The target is arsenate reductase.

Target sequence: MITIYQYPKCSTCQRAMTELKQLVSDFEVIDVKANPPKAQDLKHWMETSGYTIKNFFNTSGNSYRDLGLKDKIDHLSLDEAAELLATDGMLIKRPILIKDGNVLQVGYRKPYQDLNLS

Starting nanobody, numbered sequentially along the chain: EVQLVESGGGVVQPGGSLRLSCAASGFDFSLYEMSWVRQAPGKGPEWVSSIFGDGDGTLYADSVKGRFTISRDNSKNTLYLQMNSLRPEDTALYYCARDDDGIGGDGGYVSSQGTLVTVSS

Backbone model:
């Protein structure tokens, strides 16, 4: 099962969605602002994906800047980061592409056609 | 006082090359995904390429894939676009943009004024 966590107003998410629709016929779409992932899921993803904690943060967003996270991000524990991300979906880097509960990509970093979606 | 200033545009023959630069100031450049966007005469804006803040991730429009290369130097706060094998349809105003969580994100959108690239004999 393919799941994409995204924000509908984000043009990068819109481009990612356009590509994903060309590659898979059926997938779940989750709005990160309306339905942020639970801290448990975020912790699992950060532990198992090979991405850094910072990679999961939307560093260009207002929420990140308003909380002063640039000075704090390198000192957050995994638990602290997961709890923080779960409280405000606008802190979460998007899109996040998930296959069978595991992260394939955080952010739209490379074409989805280059990933193993089957 | 966020500023993006581009350079490197000009007139070039088909098959030629140009390198665009975009100098950034007034913000922490490394935190932001950056993009190149172009607008051909009589057309709307067309996204060309994007690069992640740490340089670890690049994407290209199909129309430029294999011919254009985006890069950045965070120590110089500078974004680049290397354009090779230029075609007349690449003629456009090219500008760089700070991608605040994509266009329409909660951080706002900042772009440069643009540099003209003309591909003709």
């Amino acid at each position: 099962m393919i799941t994409i966590y995204q924000y509908p107003k984000c043009s990068t998410c819109q481009r990612a969605m356009t590509e994903l629709k060309q590659l898979v016929s059926d997938f779940e779409v989750i709005d990160v602002k309306a339905n942020p992932p639970k801290a448990q899921d975020l912790k699992h993803w950060m532990e198992t994906s090979g991405y850094t904690i910072k990679n999961f943060f939307n560093t260009s967003g207002n929420s990140y800047r308003d909380l002063g996270l640039k000075d704090k991000i390198d000192h957050l524990s995994l638990d602290e980061a997961a709890e923080l991300l779960a409280t405000d979906g606008m802190l979460i880097k998007r899109p996040i592409l998930i296959k069978d509960g595991n992260v394939l990509q955080v952010g739209y970093r490379k074409p989805y056609q280059d990933l193993n979606l089957s | 006082e966020v500023q993006l200033v581009e350079s490197g545009g000009g007139v070039v023959q088909p098959g030629g090359s140009l390198r665009l630069s975009c100098a950034a100031s007034g913000f922490d450049f490394s935190l932001y995904e950056m993009s190149w966007v172009r607008q051909a005469p009589g057309k709307g804006p067309e996204w060309v390429s994007s690069i992640f803040g740490d340089g670890d991730g690049t994407l290209y429009a199909d129309s430029v894939k294999g011919r254009f290369t985006i890069s950045r130097d965070n120590s110089k706060n500078t974004l680049y676009l290397q354009m090779n094998s230029l075609r007349p349809e690449d003629t456009a105003l090219y500008y760089c943009a700070r991608d605040d969580d994509g266009i329409g994100g909660d951080g706002g959108y900042v772009s440069s004024q643009g540099t003209l690239v003309t591909v003709s004999s």

Every structure here, and every gain, loss or tie in binding, is a computational estimate rather than a measurement.

How does E to R at position 33 compare with the starting design? The binder's E33 only grazes the target's T12, R15 and K93.

Result: It probably underperforms by a wide margin, and no reliable binding pose emerges. The arginine may be too long for this spot, and it brings positive charge toward two positive target residues.

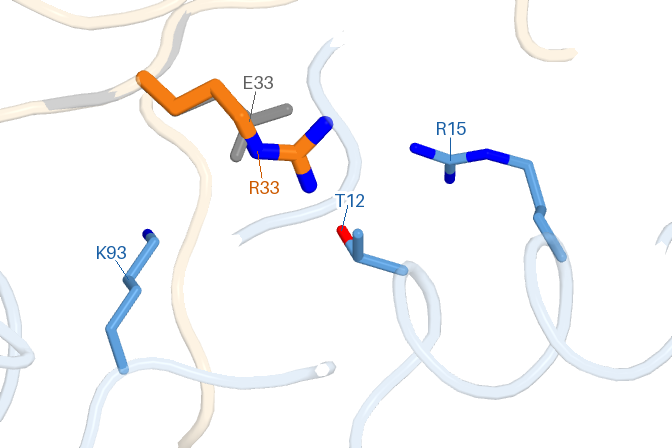
E to R at position 33, with the old side chain gray, the new one orange and the target's T12, R15 and K93 blue. The close-ups each come from a single predicted structure, whose polar contacts are dashed; only those that persist from model to model count as bonds in the text.

True or false: D to L at position 100 would boost affinity? The binder's D100 makes only faint contact with the target's S60.

Result: False; predicted affinity goes down. The variant cannot be placed with confidence, and so faint a contact hardly explains the loss. Perhaps a greasy leucine suits these polar surroundings poorly.

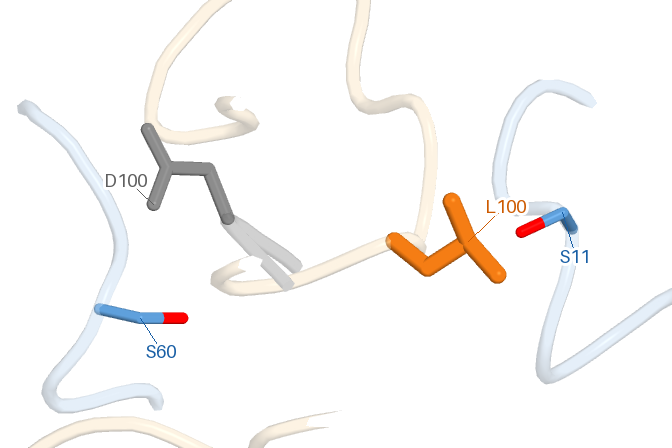
D to L at position 100, shown with the target's S11 and S60.

Does D to A at position 101 leave affinity intact? The binder's D101 hydrogen bonds to the target's N58 and rests against R94, forming a salt bridge with it.

Result: No, predicted affinity drops, and the starting design stays ahead. The pose is uncertain, but alanine's methyl group can make neither polar interaction, which is the likely cost.

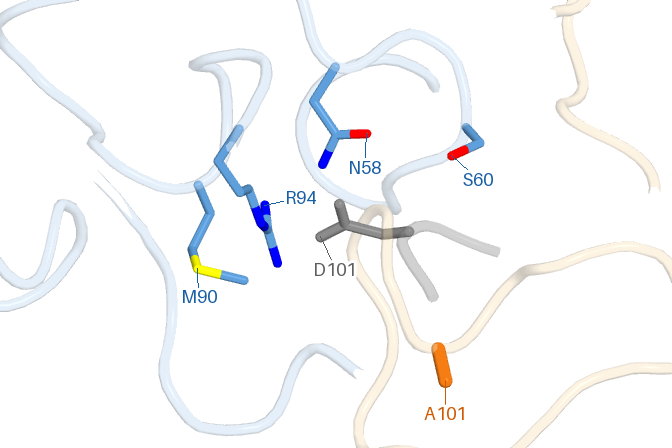
D to A at position 101, shown with the target's N58, S60, M90 and R94.

What does I to D at position 103 do to binding? The binder's I103 just brushes the target's K9.

Result: It strengthens predicted binding and is carried forward. D103 hydrogen bonds to the backbone of the target's N62 and nestles against N62 and M90. Elsewhere, the binder's E33 gains a hydrogen bond to the target's T12, and the backbone of its D101 gains one to R94. The aspartate seems to anchor a loop where isoleucine contributed little.

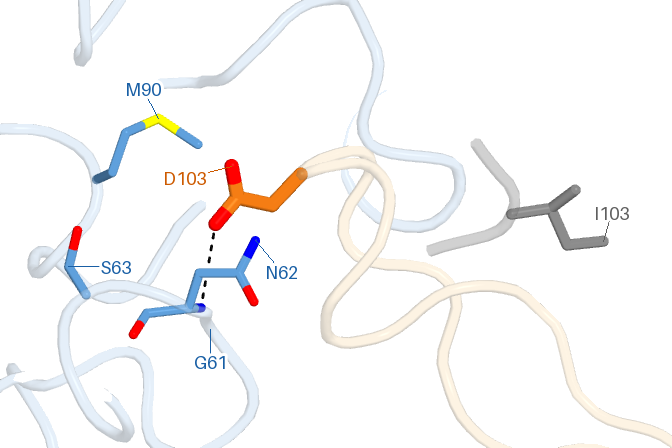
I to D at position 103, shown with the target's G61, N62, S63 and M90.

F to R at position 52: keep or toss? The binder's F52 lies against the target's K93, G107 and R109.

Result: Toss; predicted binding worsens sharply, with no dependable pose. A long, positive side chain is probably unwelcome between a lysine and an arginine.

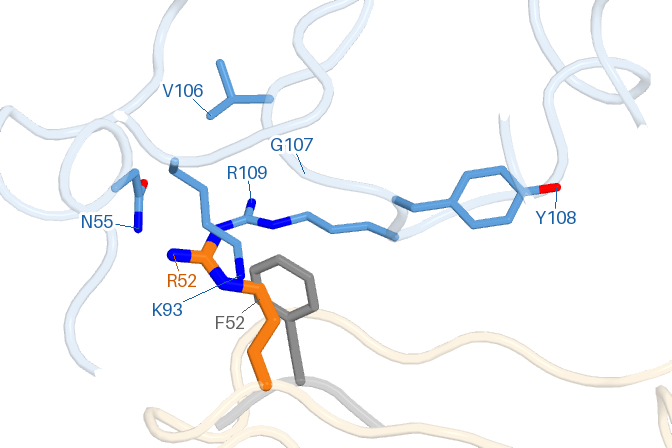
F to R at position 52, shown with target residues including K93, G107 and R109.

How does F to G at position 52 compare with the best design so far? This removes the ring that meets the target's K93, G107 and R109.

Result: It probably underperforms. The binder shifts, leaving G52 in slight contact with the target's T59. The binder's E33 and D56 lose their hydrogen bonds to the target's T12 and R109, and its W47 comes away from R15. Some side chain seems necessary here to hold the binder in position.

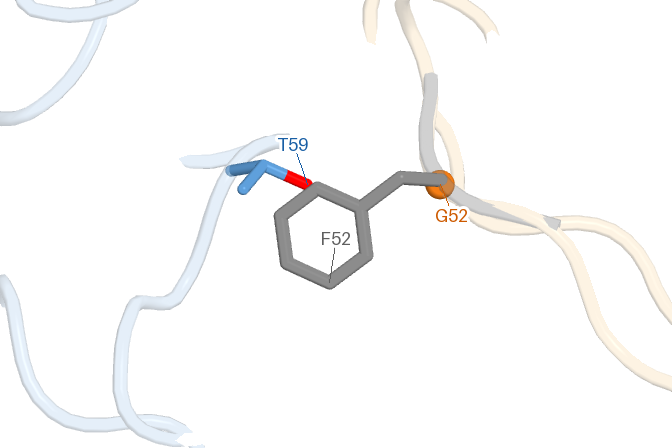
F to G at position 52, shown with the target's T59.

True or false: E to W at position 33 would boost affinity? The binder's E33 now hydrogen bonds to the target's T12.

Result: False; computed affinity falls steeply, and no trustworthy pose is found. Both tryptophan and arginine fare badly here, suggesting that the site favors glutamate's negative charge, its smaller size, or both.

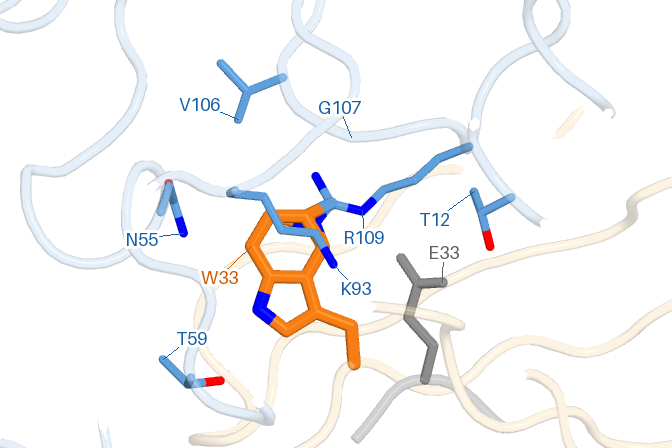
E to W at position 33, shown with target residues including T12, K93 and R109.

Does F to T at position 52 leave affinity intact? The best design so far still sets F52 against the target's K93, G107 and R109.

Result: No, predicted affinity actually increases greatly, and the change stays. T52 retains the contact with the target's R109, although the backbone of the binder's D56 loses its hydrogen bond to that residue. The contacts alone do not explain the gain. Threonine may fit more easily than a ring while giving support that glycine cannot.

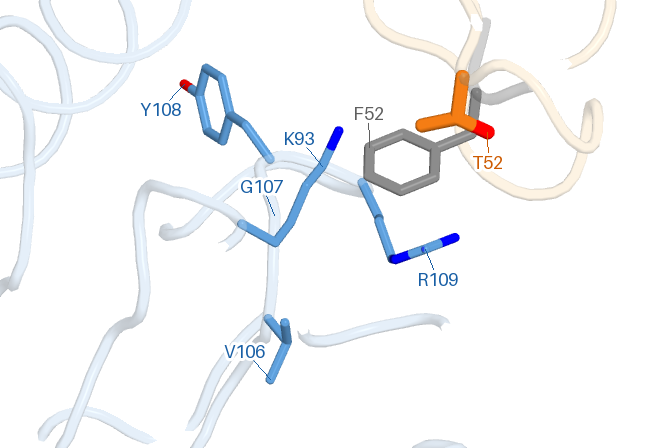
F to T at position 52, shown with the target's K93 and V106 through R109.

What does D to Y at position 28 do to binding? The binder's D28 sits against the target's K70 and forms a salt bridge with it.

Result: It weakens predicted binding severely. Y28 still touches K70, but the charge pairing is gone. That loss may contribute, as may the difficulty of accommodating a rigid ring, and this trial cannot separate the two.

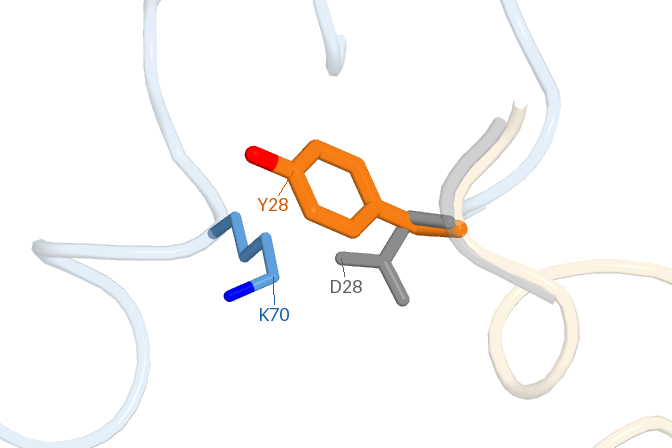
D to Y at position 28, shown with the target's K70.

G to W at position 57: keep or toss? The binder's G57 scarcely reaches the target's R109.

Result: Toss; modelled binding is much worse, and the binder has no convincing placement. There may be no room for tryptophan, or the backbone may need a shape that glycine adopts more easily.

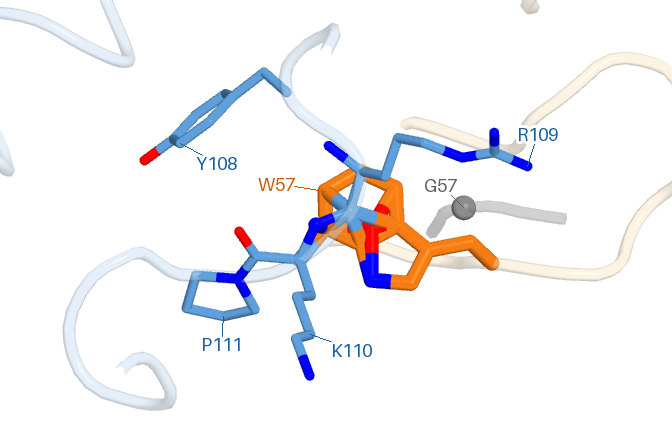
G to W at position 57, shown with the target's Y108 through P111.

How does L to H at position 31 measure up to the best design so far? The binder's L31 leans on the target's T59 and hydrogen bonds to it through its own backbone.

Result: It probably falls far short. The binder moves, and H31 meets the target's R65 while its backbone bonds to S60. The binder's E33 gains contacts, including salt bridges to the target's K93 and R109, but its D28 leaves K70 and its Y32 leaves S60. Leucine likely helps seat this loop, and the new charge pairs apparently cannot compensate.

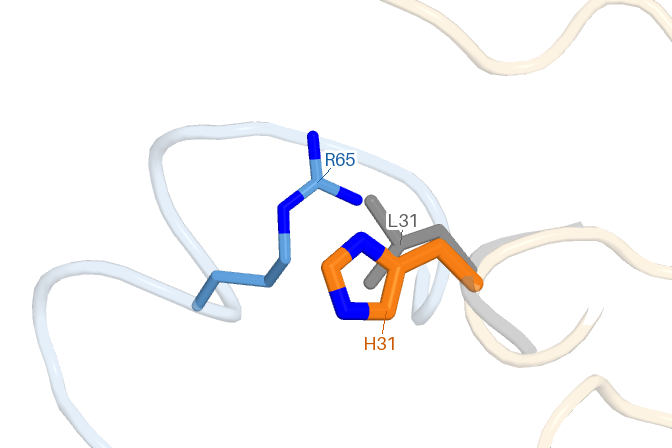
L to H at position 31, shown with the target's R65.

True or false: T to D at position 52 would boost affinity? The binder's T52 rests against the target's R109.

Result: False; expected affinity plunges, and the pose becomes uncertain. An acid looks attractive beside arginine, but aspartate lacks threonine's methyl group and is costly to shield from water. This position appears to prefer a compact, uncharged side chain.

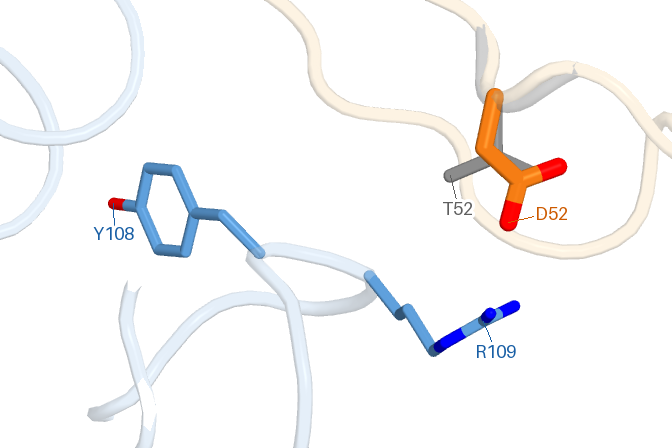
T to D at position 52, shown with the target's Y108 and R109.

Does L to I at position 31 leave affinity intact? The binder's L31 holds the target's T59 through close packing and a backbone hydrogen bond.

Result: No, predicted affinity drops a long way. I31 touches the target's S60 instead, the binder's D28 no longer packs against K70, and its D101 loses the hydrogen bond to N58. Isoleucine is similarly greasy but branches nearer the backbone, so shape is the likely issue.

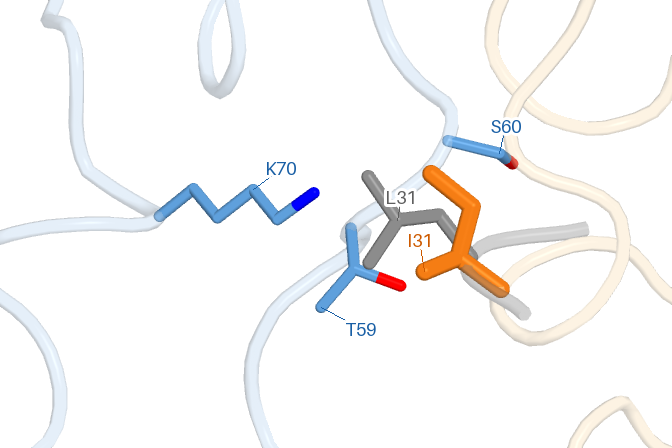
L to I at position 31, shown with the target's T59, S60 and K70.

What does S to G at position 50 do to binding? The binder's S50 hydrogen bonds to the target's R15.

Result: It strengthens predicted binding and joins the best design so far. G50 makes no lasting contact itself, but the binder's E33 switches its salt bridge from the target's R15 to K93. Removing the serine side chain may let its neighbors settle into a better arrangement.

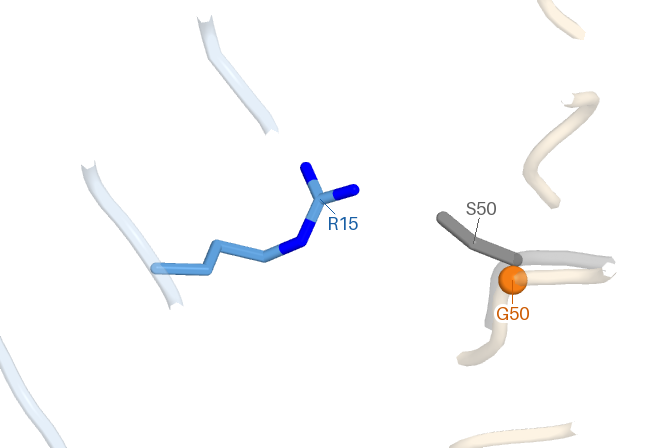
S to G at position 50, shown with the target's R15.

G to T at position 102: keep or toss? The binder's G102 skims the target's Y7, K9 and C10.

Result: Toss; computed binding worsens. T102 touches the target's N62, while the binder's D99 gains a hydrogen bond to T12 and its D101 a salt bridge to R94. However, the binder's D100 loses its backbone hydrogen bonding to the target's S11, and D101 its bond to the backbone of G61. Glycine probably permits a loop shape that fits better overall.

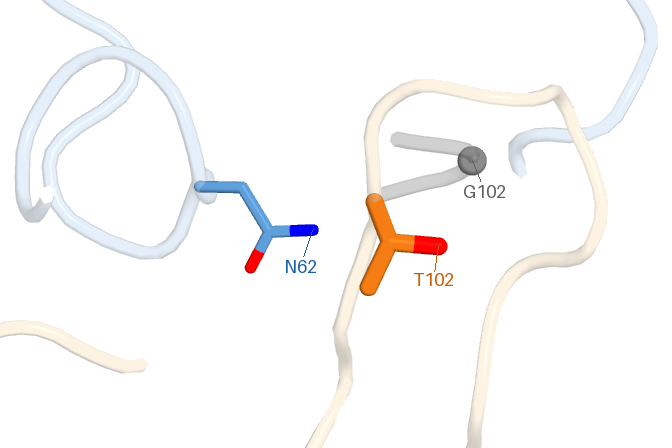
G to T at position 102, shown with the target's N62.

How does G to E at position 53 compare with the best design so far? The binder's G53 has no consistent contact with the target.

Result: It probably outperforms that design, and it is carried forward. E53 forms a salt bridge with the target's K93, and the binder's D106 now lies against R65 and pairs with its charge. Glutamate plausibly helps by reaching a positive partner from a previously idle position.

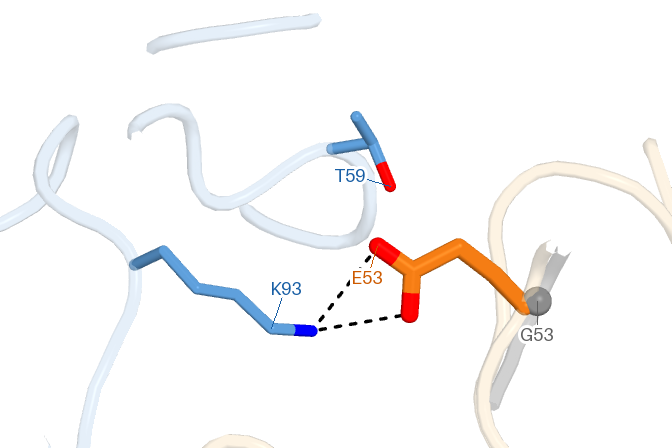
G to E at position 53, shown with the target's T59 and K93.

True or false: D to M at position 28 would boost affinity? The binder's D28 forms a salt bridge with the target's K70.

Result: False; predicted affinity stays about level, so D28 remains. M28 packs against K70 without the salt bridge. The binder's E33 gains packing with the target's T12 and its D101 bonds to N58 and R94, while its D106 loses R65. The charge at position 28 thus looks dispensable in this design, suggesting that tyrosine's trouble lies partly in its shape.

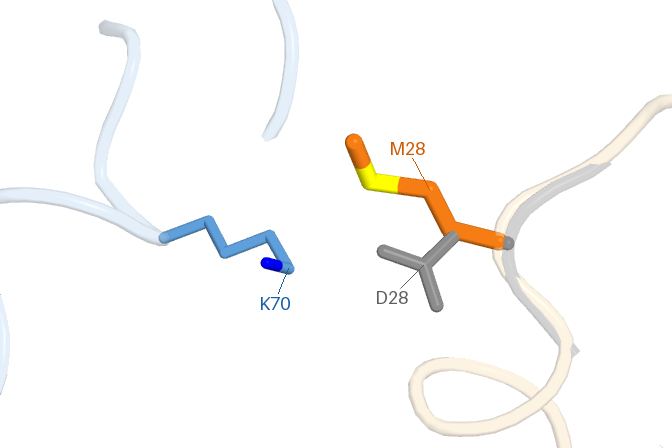
D to M at position 28, shown with the target's K70.

The best design overall combines S to G at position 50, F to T at position 52, G to E at position 53 and I to D at position 103. It is predicted to bind far better than the start, with a confidently modelled interface.

Final sequence: EVQLVESGGGVVQPGGSLRLSCAASGFDFSLYEMSWVRQAPGKGPEWVSGITEDGDGTLYADSVKGRFTISRDNSKNTLYLQMNSLRPEDTALYYCARDDDGDGGDGGYVSSQGTLVTVSS

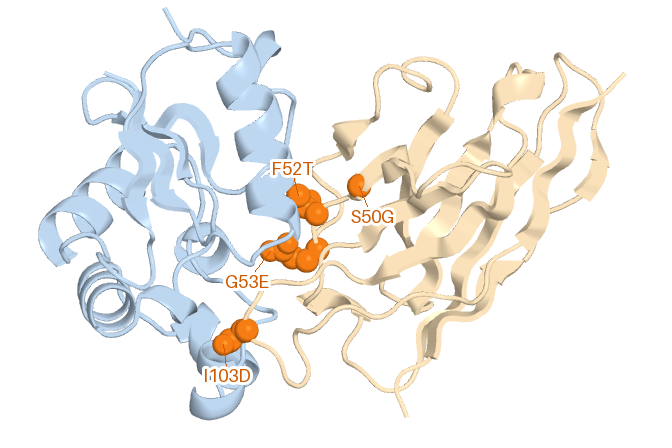
The final complex, with the target pale blue, the binder pale orange and side chains that differ from the start as orange spheres.

For this target, the predictions favor well-placed acids facing its lysines and arginines. The binder's E33 and E53 pair with the target's K93, and likewise D54 with R109, D99 with R15, D106 with R65 and D28 with K70, although methionine does about as well at position 28. They also favor aspartates at binder positions 100, 101 and 103, where side chains and backbone together hydrogen bond to the target's S11, S60, G61, N62 and R94.

Between those polar contacts, fit appears to matter most. The favored binder has leucine at position 31 against the target's T59, a compact, neutral threonine at 52 against R109, and glycines at 50, 57 and 102. Its Y32, W47, T58 and L59 also carry the modelled interface, though no trial tests them.

The predictions argue against arginine or a large ring at positions 33 and 52, bulky aromatics at 28 and 57, nonpolar replacements at 100 and 101, and even a close relative of leucine at 31. Nor do they favor negative charge everywhere: glutamate helps at position 53, while aspartate next door at 52 is predicted to do serious harm.